# Shaping a nanobody for an acidic surface of dTTP/UTP pyrophosphatase

A surface rich in carboxylates is difficult to cover, because a binder that displaces their water must supply charges or hydrogen bonds in return. This site on the dTTP/UTP pyrophosphatase from Alcaligenaceae combines such an acidic loop with a patch of aliphatic side chains and a partly polar helix, so the binder, a nanobody, faces several chemistries at once. The structures are computed, and every effect on binding is a prediction drawn from them, not a measurement.

Target sequence: MMTPPFIYLASASPRRHELLKQIEVHHEVLRVPEADEGEDEPIFPGEAPADYVVRTAREKAQRALSYLQASTHTIEIRPILAADTCVILNGQVIDKAHSDHDVRQSLQILSGQEHEVHTHLVLITPQHTLERSSINKLRMRKLSDAEIEHYVRSGEGIGKAGGYAIQGLGAMLIERLEGSFTGVVGLPLSDTWELLKTLKAQ

Starting nanobody: QVQLVESGGGLVQPGGSLRLSCVASGFTVSRYKMNWFRQAPGKEREFVAGVSRGGGFTYYADSVKGRFTVSRDDAKNTVYLQMNSLKPEDTGVYYCKRSRNSDRPDLWGQGTQVTVSS

Numbering is sequential along each chain and follows no antibody scheme. At the start, the binder's CDR1 forms salt bridges from Arg31 to target Glu41 and from Lys33 to target Asp102. In CDR2, Arg53 pairs with target Asp40 and Asp95, Phe57 covers the aliphatic patch, and Tyr59 lies against the helix. Framework Phe47 meets target His101, and Asn101 in CDR3 meets target His98. Each round alters the working design, the best sequence so far.

## Round 1: Phe57Gln

Phe57Gln makes the nanobody far less likely to bind, by the model. The original ring rests against target Leu89, Gln92, Val93, Ile94 and Ile109, whereas the variant has no reliable placement. A polar amide is probably a poor cover for this largely hydrophobic patch.

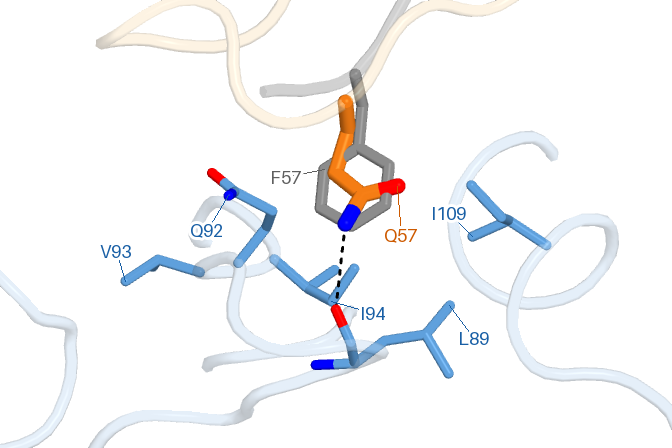
Phe57Gln, with the old side chain gray, the new one orange, and target Leu89, Gln92, Val93, Ile94 and Ile109 blue. Throughout, dashed lines are the polar contacts of just the one model drawn; some don't hold up in repeat predictions, and the text doesn't count them.

## Round 2: Arg53Asn, Tyr59His and Arg100Ser

With Arg53Asn, Tyr59His and Arg100Ser, predicted binding becomes far less likely. No dependable complex emerges. Asparagine cannot reproduce Arg53's salt bridges, and histidine offers less surface than Tyr59 to target Gln105 and Ile109. Either loss could matter, while Arg100 only grazes target His98.

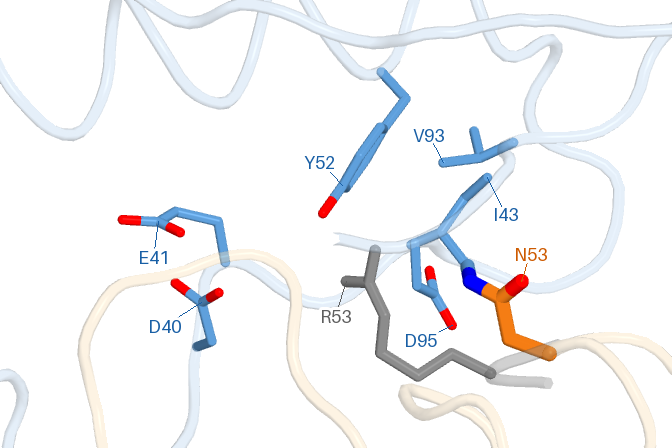
Arg53Asn beside target Asp40, Glu41, Tyr52 and Asp95.

## Round 3: Ser52Arg, Arg53Val and Gly56His

The model finds the combination of Ser52Arg, Arg53Val and Gly56His far less likely to bind. It cannot place this variant with confidence. Valine lacks the group through which Arg53 pairs with the acids and hydrogen-bonds to target Tyr52 and the Glu41 backbone. An arginine one position earlier apparently fails to compensate, although the changes cannot be separated.

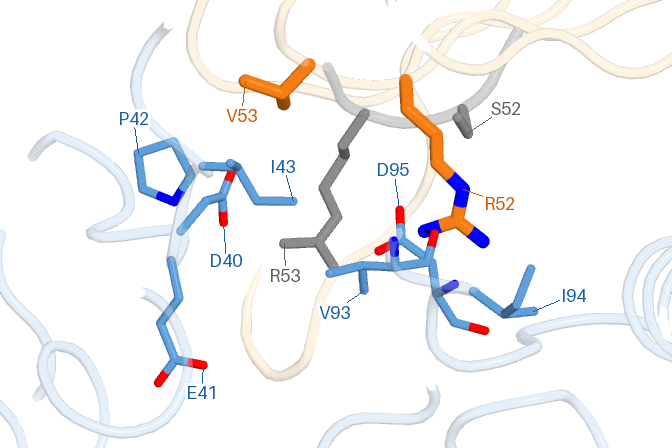
Arg53Val and Ser52Arg near target Asp40, Glu41 and Asp95.

## Round 4: Ser52Asn

Ser52Asn alone leaves the design far less likely to bind in the model. The serine only brushes target Asp95, so its contacts do not explain why the variant finds no settled position. There may be little room here, or serine may support the shape of CDR2.

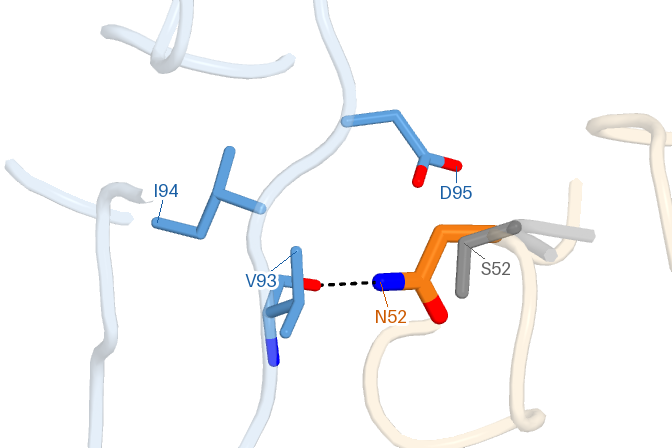
Ser52Asn next to target Val93, Ile94 and Asp95.

## Round 5: Arg53Trp and Gly55Val

Binding is predicted to be far less likely after Arg53Trp and Gly55Val. The resulting geometry is uncertain, but tryptophan brings bulk without charge where arginine meets target Asp40 and Asp95. Gly55 has no consistent target contact, though valine there could strain the loop.

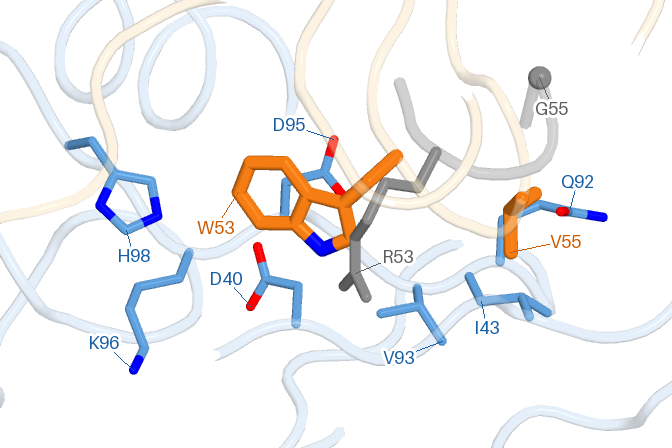
Arg53Trp and Gly55Val laid onto the earlier pose, near target Asp40, Gln92 and Asp95.

## Round 6: Lys33Trp

The Lys33Trp variant is, by the model, far less likely to bind. Lysine pairs with target Asp102 and hydrogen-bonds to Gln105, and with tryptophan no convincing arrangement appears. This polar part of the helix seems to favor a slender cation over a large neutral ring.

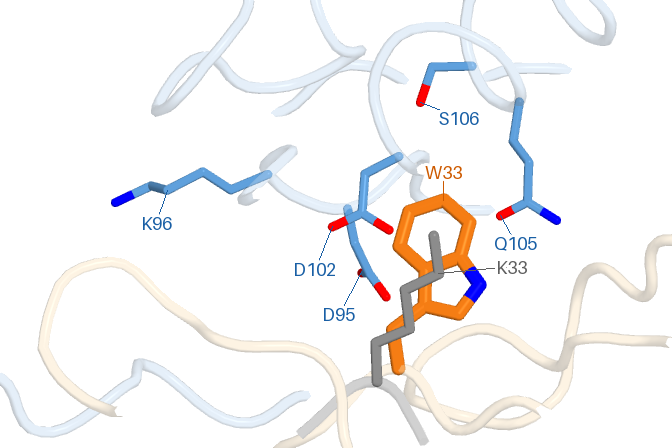
Lys33Trp with target Asp95, Asp102 and Gln105.

## Round 7: Ser30Pro, Tyr59Pro and Asn101Thr

Together, Ser30Pro, Tyr59Pro and Asn101Thr make modeled binding far less likely. Ser30 originally skims target Pro42, Tyr59 lies on Gln105 and Ile109, and Asn101 meets His98. The new contacts cannot be assigned reliably. Proline removes the tyrosine ring and may distort the backbone, but no single cause is isolated.

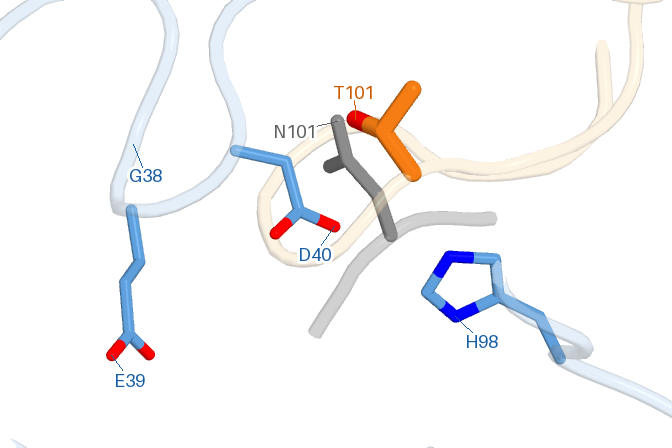
Asn101Thr among target Gly38, Glu39, Asp40 and His98.

## Round 8: Phe57His, Tyr59Leu and Ser102Trp

A design carrying Phe57His, Tyr59Leu and Ser102Trp is computed to be far less likely to bind. Its position is unresolved. Histidine is more polar than Phe57 and leucine lacks Tyr59's flat face, which may spoil the fit around target Ile109. Tryptophan also adds bulk where binder Ser102 scarcely reaches target Glu39 and His98.

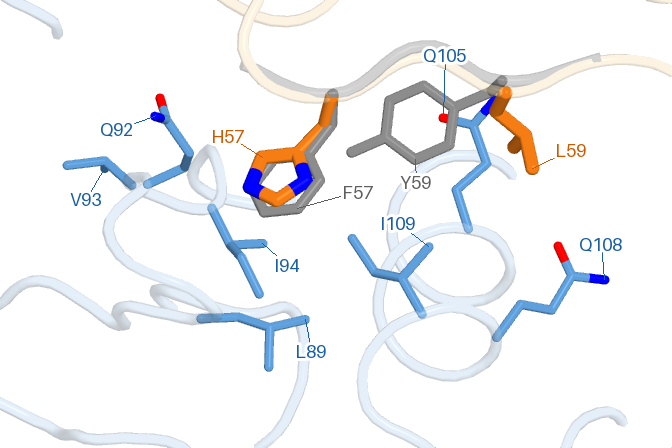
Phe57His and Tyr59Leu laid onto the earlier pose, with target Leu89, Ile94, Gln105 and Ile109.

## Round 9: Lys33Leu and Gly56Asp

Lys33Leu with Gly56Asp is less likely to bind, according to the model. The nanobody sits differently: Leu33 lies against target Pro42 and Phe44, and position 56 trades a glancing contact with target Gln92 for one with Gln62. Losing lysine's links to target Asp102 and Gln105 may drive the shift, as may adding an acid near an acidic surface. The starting sequence remains the working design.

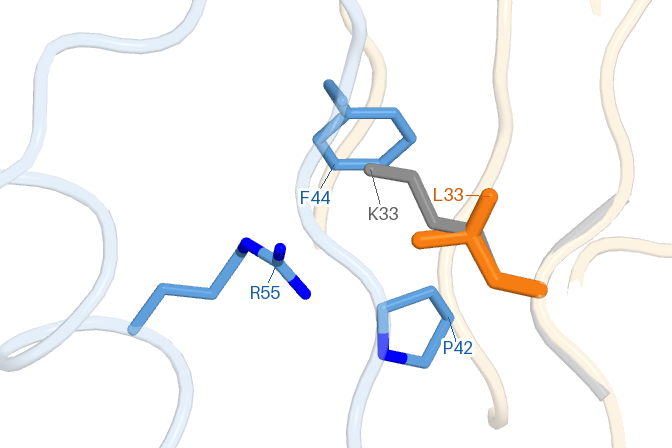
Lys33Leu near target Pro42, Phe44 and Arg55, with the old binder laid onto the new pose.

## Round 10: Phe57Ile and Arg100Pro

Phe57Ile with Arg100Pro is more likely to bind, by the model. Pro100 settles against target His98, which arginine only grazes, and may stiffen CDR3. Ile57 keeps contact with target Gln92, Ile94 and Ile109 but gives up Leu89 and Val93. The gain comes even though binder Arg53 loses its salt bridge to target Asp40 and binder Asp103 approaches the like-charged target Glu39. Both changes enter the working design.

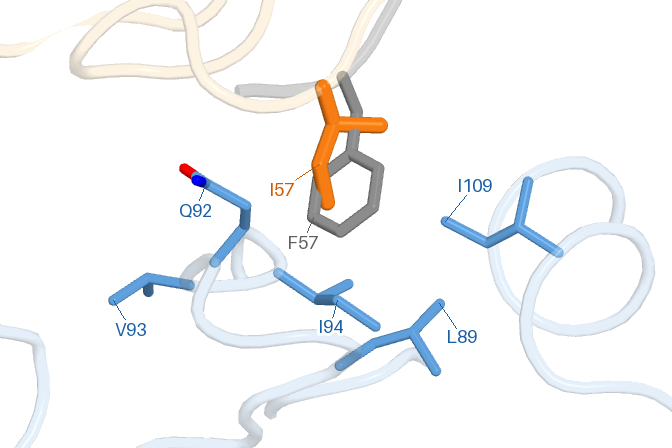
Phe57Ile beside target Leu89, Gln92, Val93, Ile94 and Ile109.

## Round 11: Ser30Ala, Ile57Phe and Asp103Leu

After Ser30Ala, Ile57Phe and Asp103Leu, the model rates binding as more likely. Ala30 sits more fully against target Pro42, and the restored Phe57 recovers target Leu89 and Val93. Leu103 removes the negative charge near target Glu39 and touches Glu34 and Gly38. Better packing and relief of repulsion are both plausible contributors, and all three changes are carried forward.

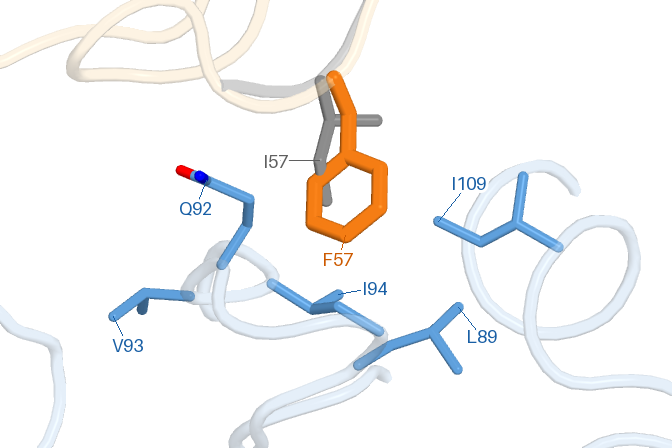
Ile57Phe beside target Leu89, Gln92, Val93, Ile94 and Ile109.

## Round 12: Leu103Pro

Leu103Pro yields a design predicted to be more likely to bind. Proline leaves target Glu34 and hardly reaches Gly38, so the benefit is probably indirect, through the shape of CDR3. Binder Arg31 gains a hydrogen bond to the target Gly38 backbone, and the Pro100 backbone gains one to target His98. Binder Asn101 shifts from His98 to Gly38, while Ser102 loses a hydrogen bond to target Glu39. Pro103 joins the working design.

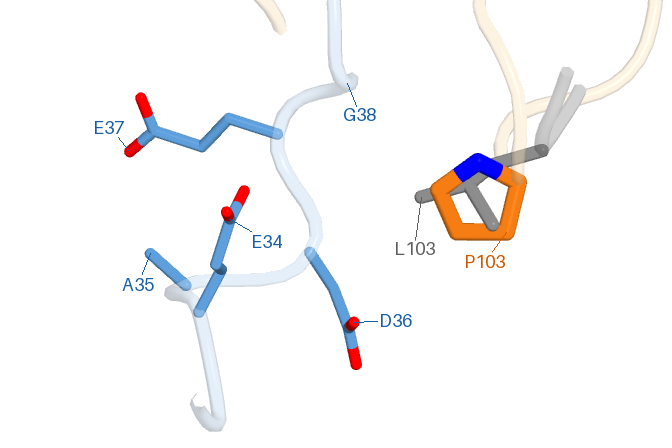
Leu103Pro alongside the target stretch from Glu34 to Gly38.

## Round 13: Asn101Tyr and Ser102Asp

Asn101Tyr and Ser102Asp make binding less likely in the model. Tyr101 touches target Gly38, Glu39 and His98 but lacks asparagine's hydrogen bonds to the backbone of Glu39 and Asp40. Binder Ser102 shares a main-chain hydrogen bond with target Glu39, whereas aspartate makes only faint contact, perhaps through charge repulsion. The hydrogen bonds gained in round 12 also disappear, and the working design stands.

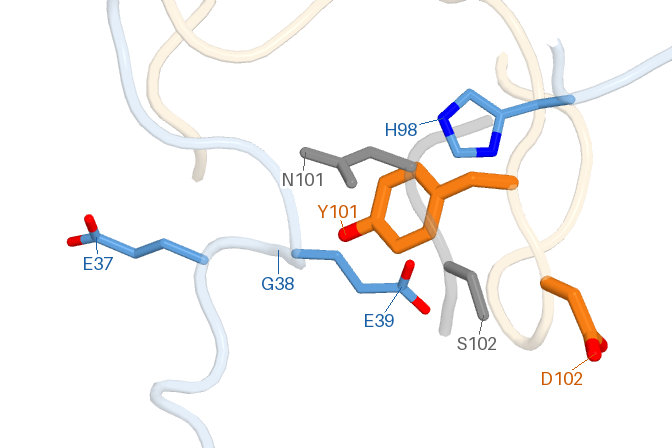
Asn101Tyr and Ser102Asp near target Gly38, Glu39 and His98, with the old binder laid onto the new pose.

## Round 14: Lys33Tyr, Pro100Ile and Arg104Lys

By the model, Lys33Tyr, Pro100Ile and Arg104Lys leave the nanobody far less likely to bind. No trustworthy complex results. Tyrosine cannot form Lys33's salt bridge to target Asp102, isoleucine may loosen the loop at target His98, and lysine may not reproduce Arg104's hydrogen bond to the target Asp36 backbone. Their separate effects are unknown.

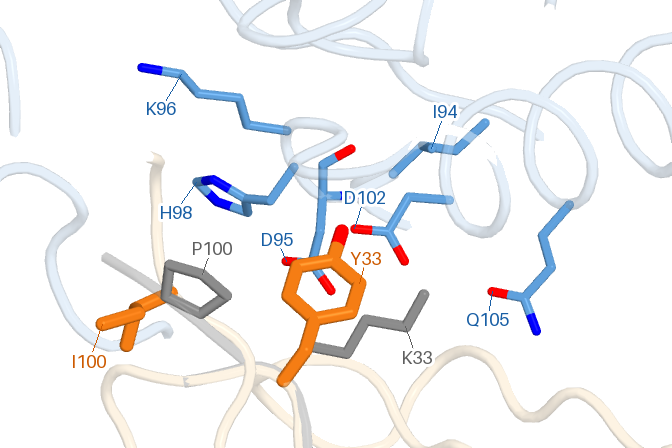
Lys33Tyr and Pro100Ile laid onto the earlier pose, with target His98, Asp102 and Gln105.

## Round 15: Phe57Ser, Pro100Asp and Arg104Lys

Predicted binding is far less likely with Phe57Ser, Pro100Asp and Arg104Lys. The variant's orientation is undetermined. Serine is probably too small and polar for the patch around target Ile94, consistent with round 1. The other changes replace residues that meet target His98 and Asp36, and may also contribute.

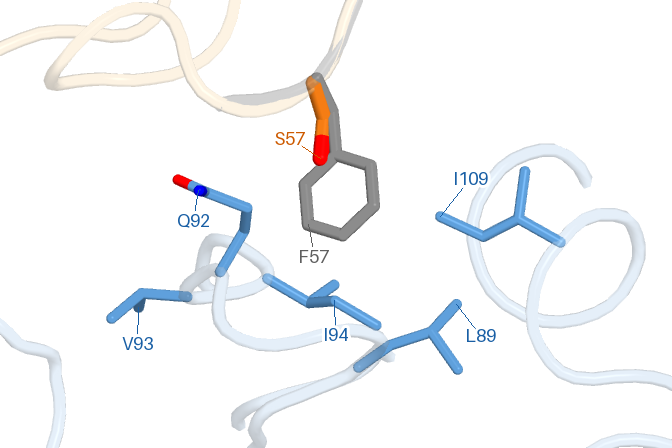
Phe57Ser laid onto the earlier pose, facing target Leu89, Val93, Ile94 and Ile109.

## Round 16: Pro100His and Asn101Tyr

The pair Pro100His and Asn101Tyr is computed to make binding less likely. His100 only skims target Glu39 and His98. Tyr101 takes over the backbone hydrogen bond to His98 and reaches target Gly159, but abandons the acidic loop. Binder Arg31 loses its links to target Glu37 and Gly38, and the return of Arg53's salt bridge to target Asp40 appears insufficient to compensate. Neither change is kept.

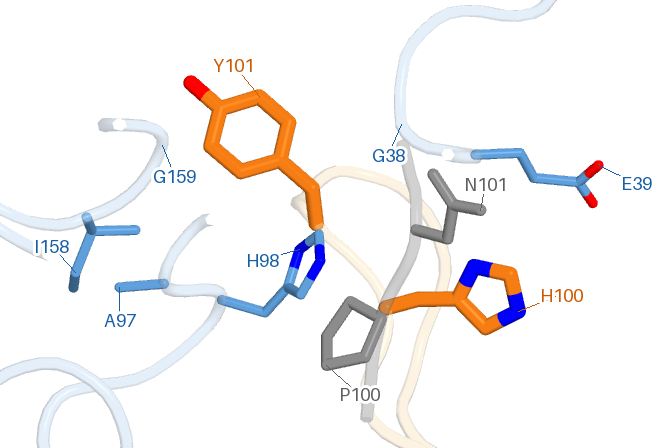
Pro100His and Asn101Tyr near target Glu39, His98 and Gly159, with the old binder laid onto the new pose.

## The design with Ser30Ala, Arg100Pro and Asp103Pro

The working design from round 12 is the best overall. By the model, it is far more likely to bind than the starting nanobody, and its interface is predicted with confidence.

Final nanobody: QVQLVESGGGLVQPGGSLRLSCVASGFTVARYKMNWFRQAPGKEREFVAGVSRGGGFTYYADSVKGRFTVSRDDAKNTVYLQMNSLKPEDTGVYYCKRSPNSPRPDLWGQGTQVTVSS

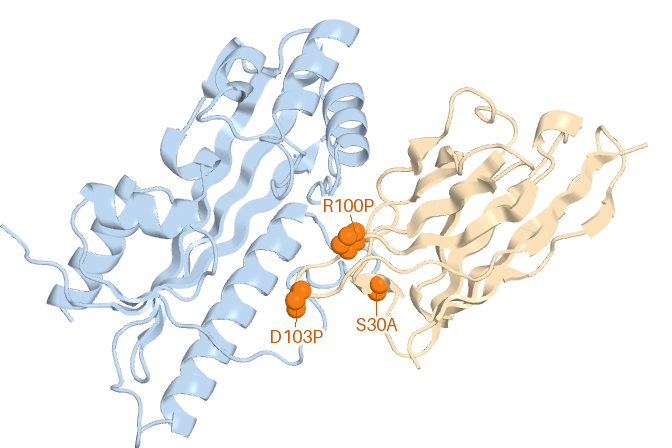
The final complex, with the target pale blue, the binder pale orange and the side chains that differ from the start as orange spheres.

The predictions favor cations placed against the target's acids: binder Arg31 at Glu37 and Glu41, Lys33 at Asp102, and Arg53 at Asp95. They favor a hydrophobic residue at binder position 57, where phenylalanine covers the aliphatic patch more fully and isoleucine appears tolerated. Aromatic Tyr59 and Phe47 lie along the target helix, and serine is preferred to asparagine at binder position 52.

In CDR3, the favored prolines at 100 and 103 probably shape the loop so that Pro100 meets target His98 while Asn101, Ser102 and Arg104 hydrogen-bond to the acidic loop's backbone. The predictions disfavor polar residues at binder position 57, loss of the cation at 33 or 53, tyrosine at 101 and acids near target Glu39, although much of that evidence comes from combined changes.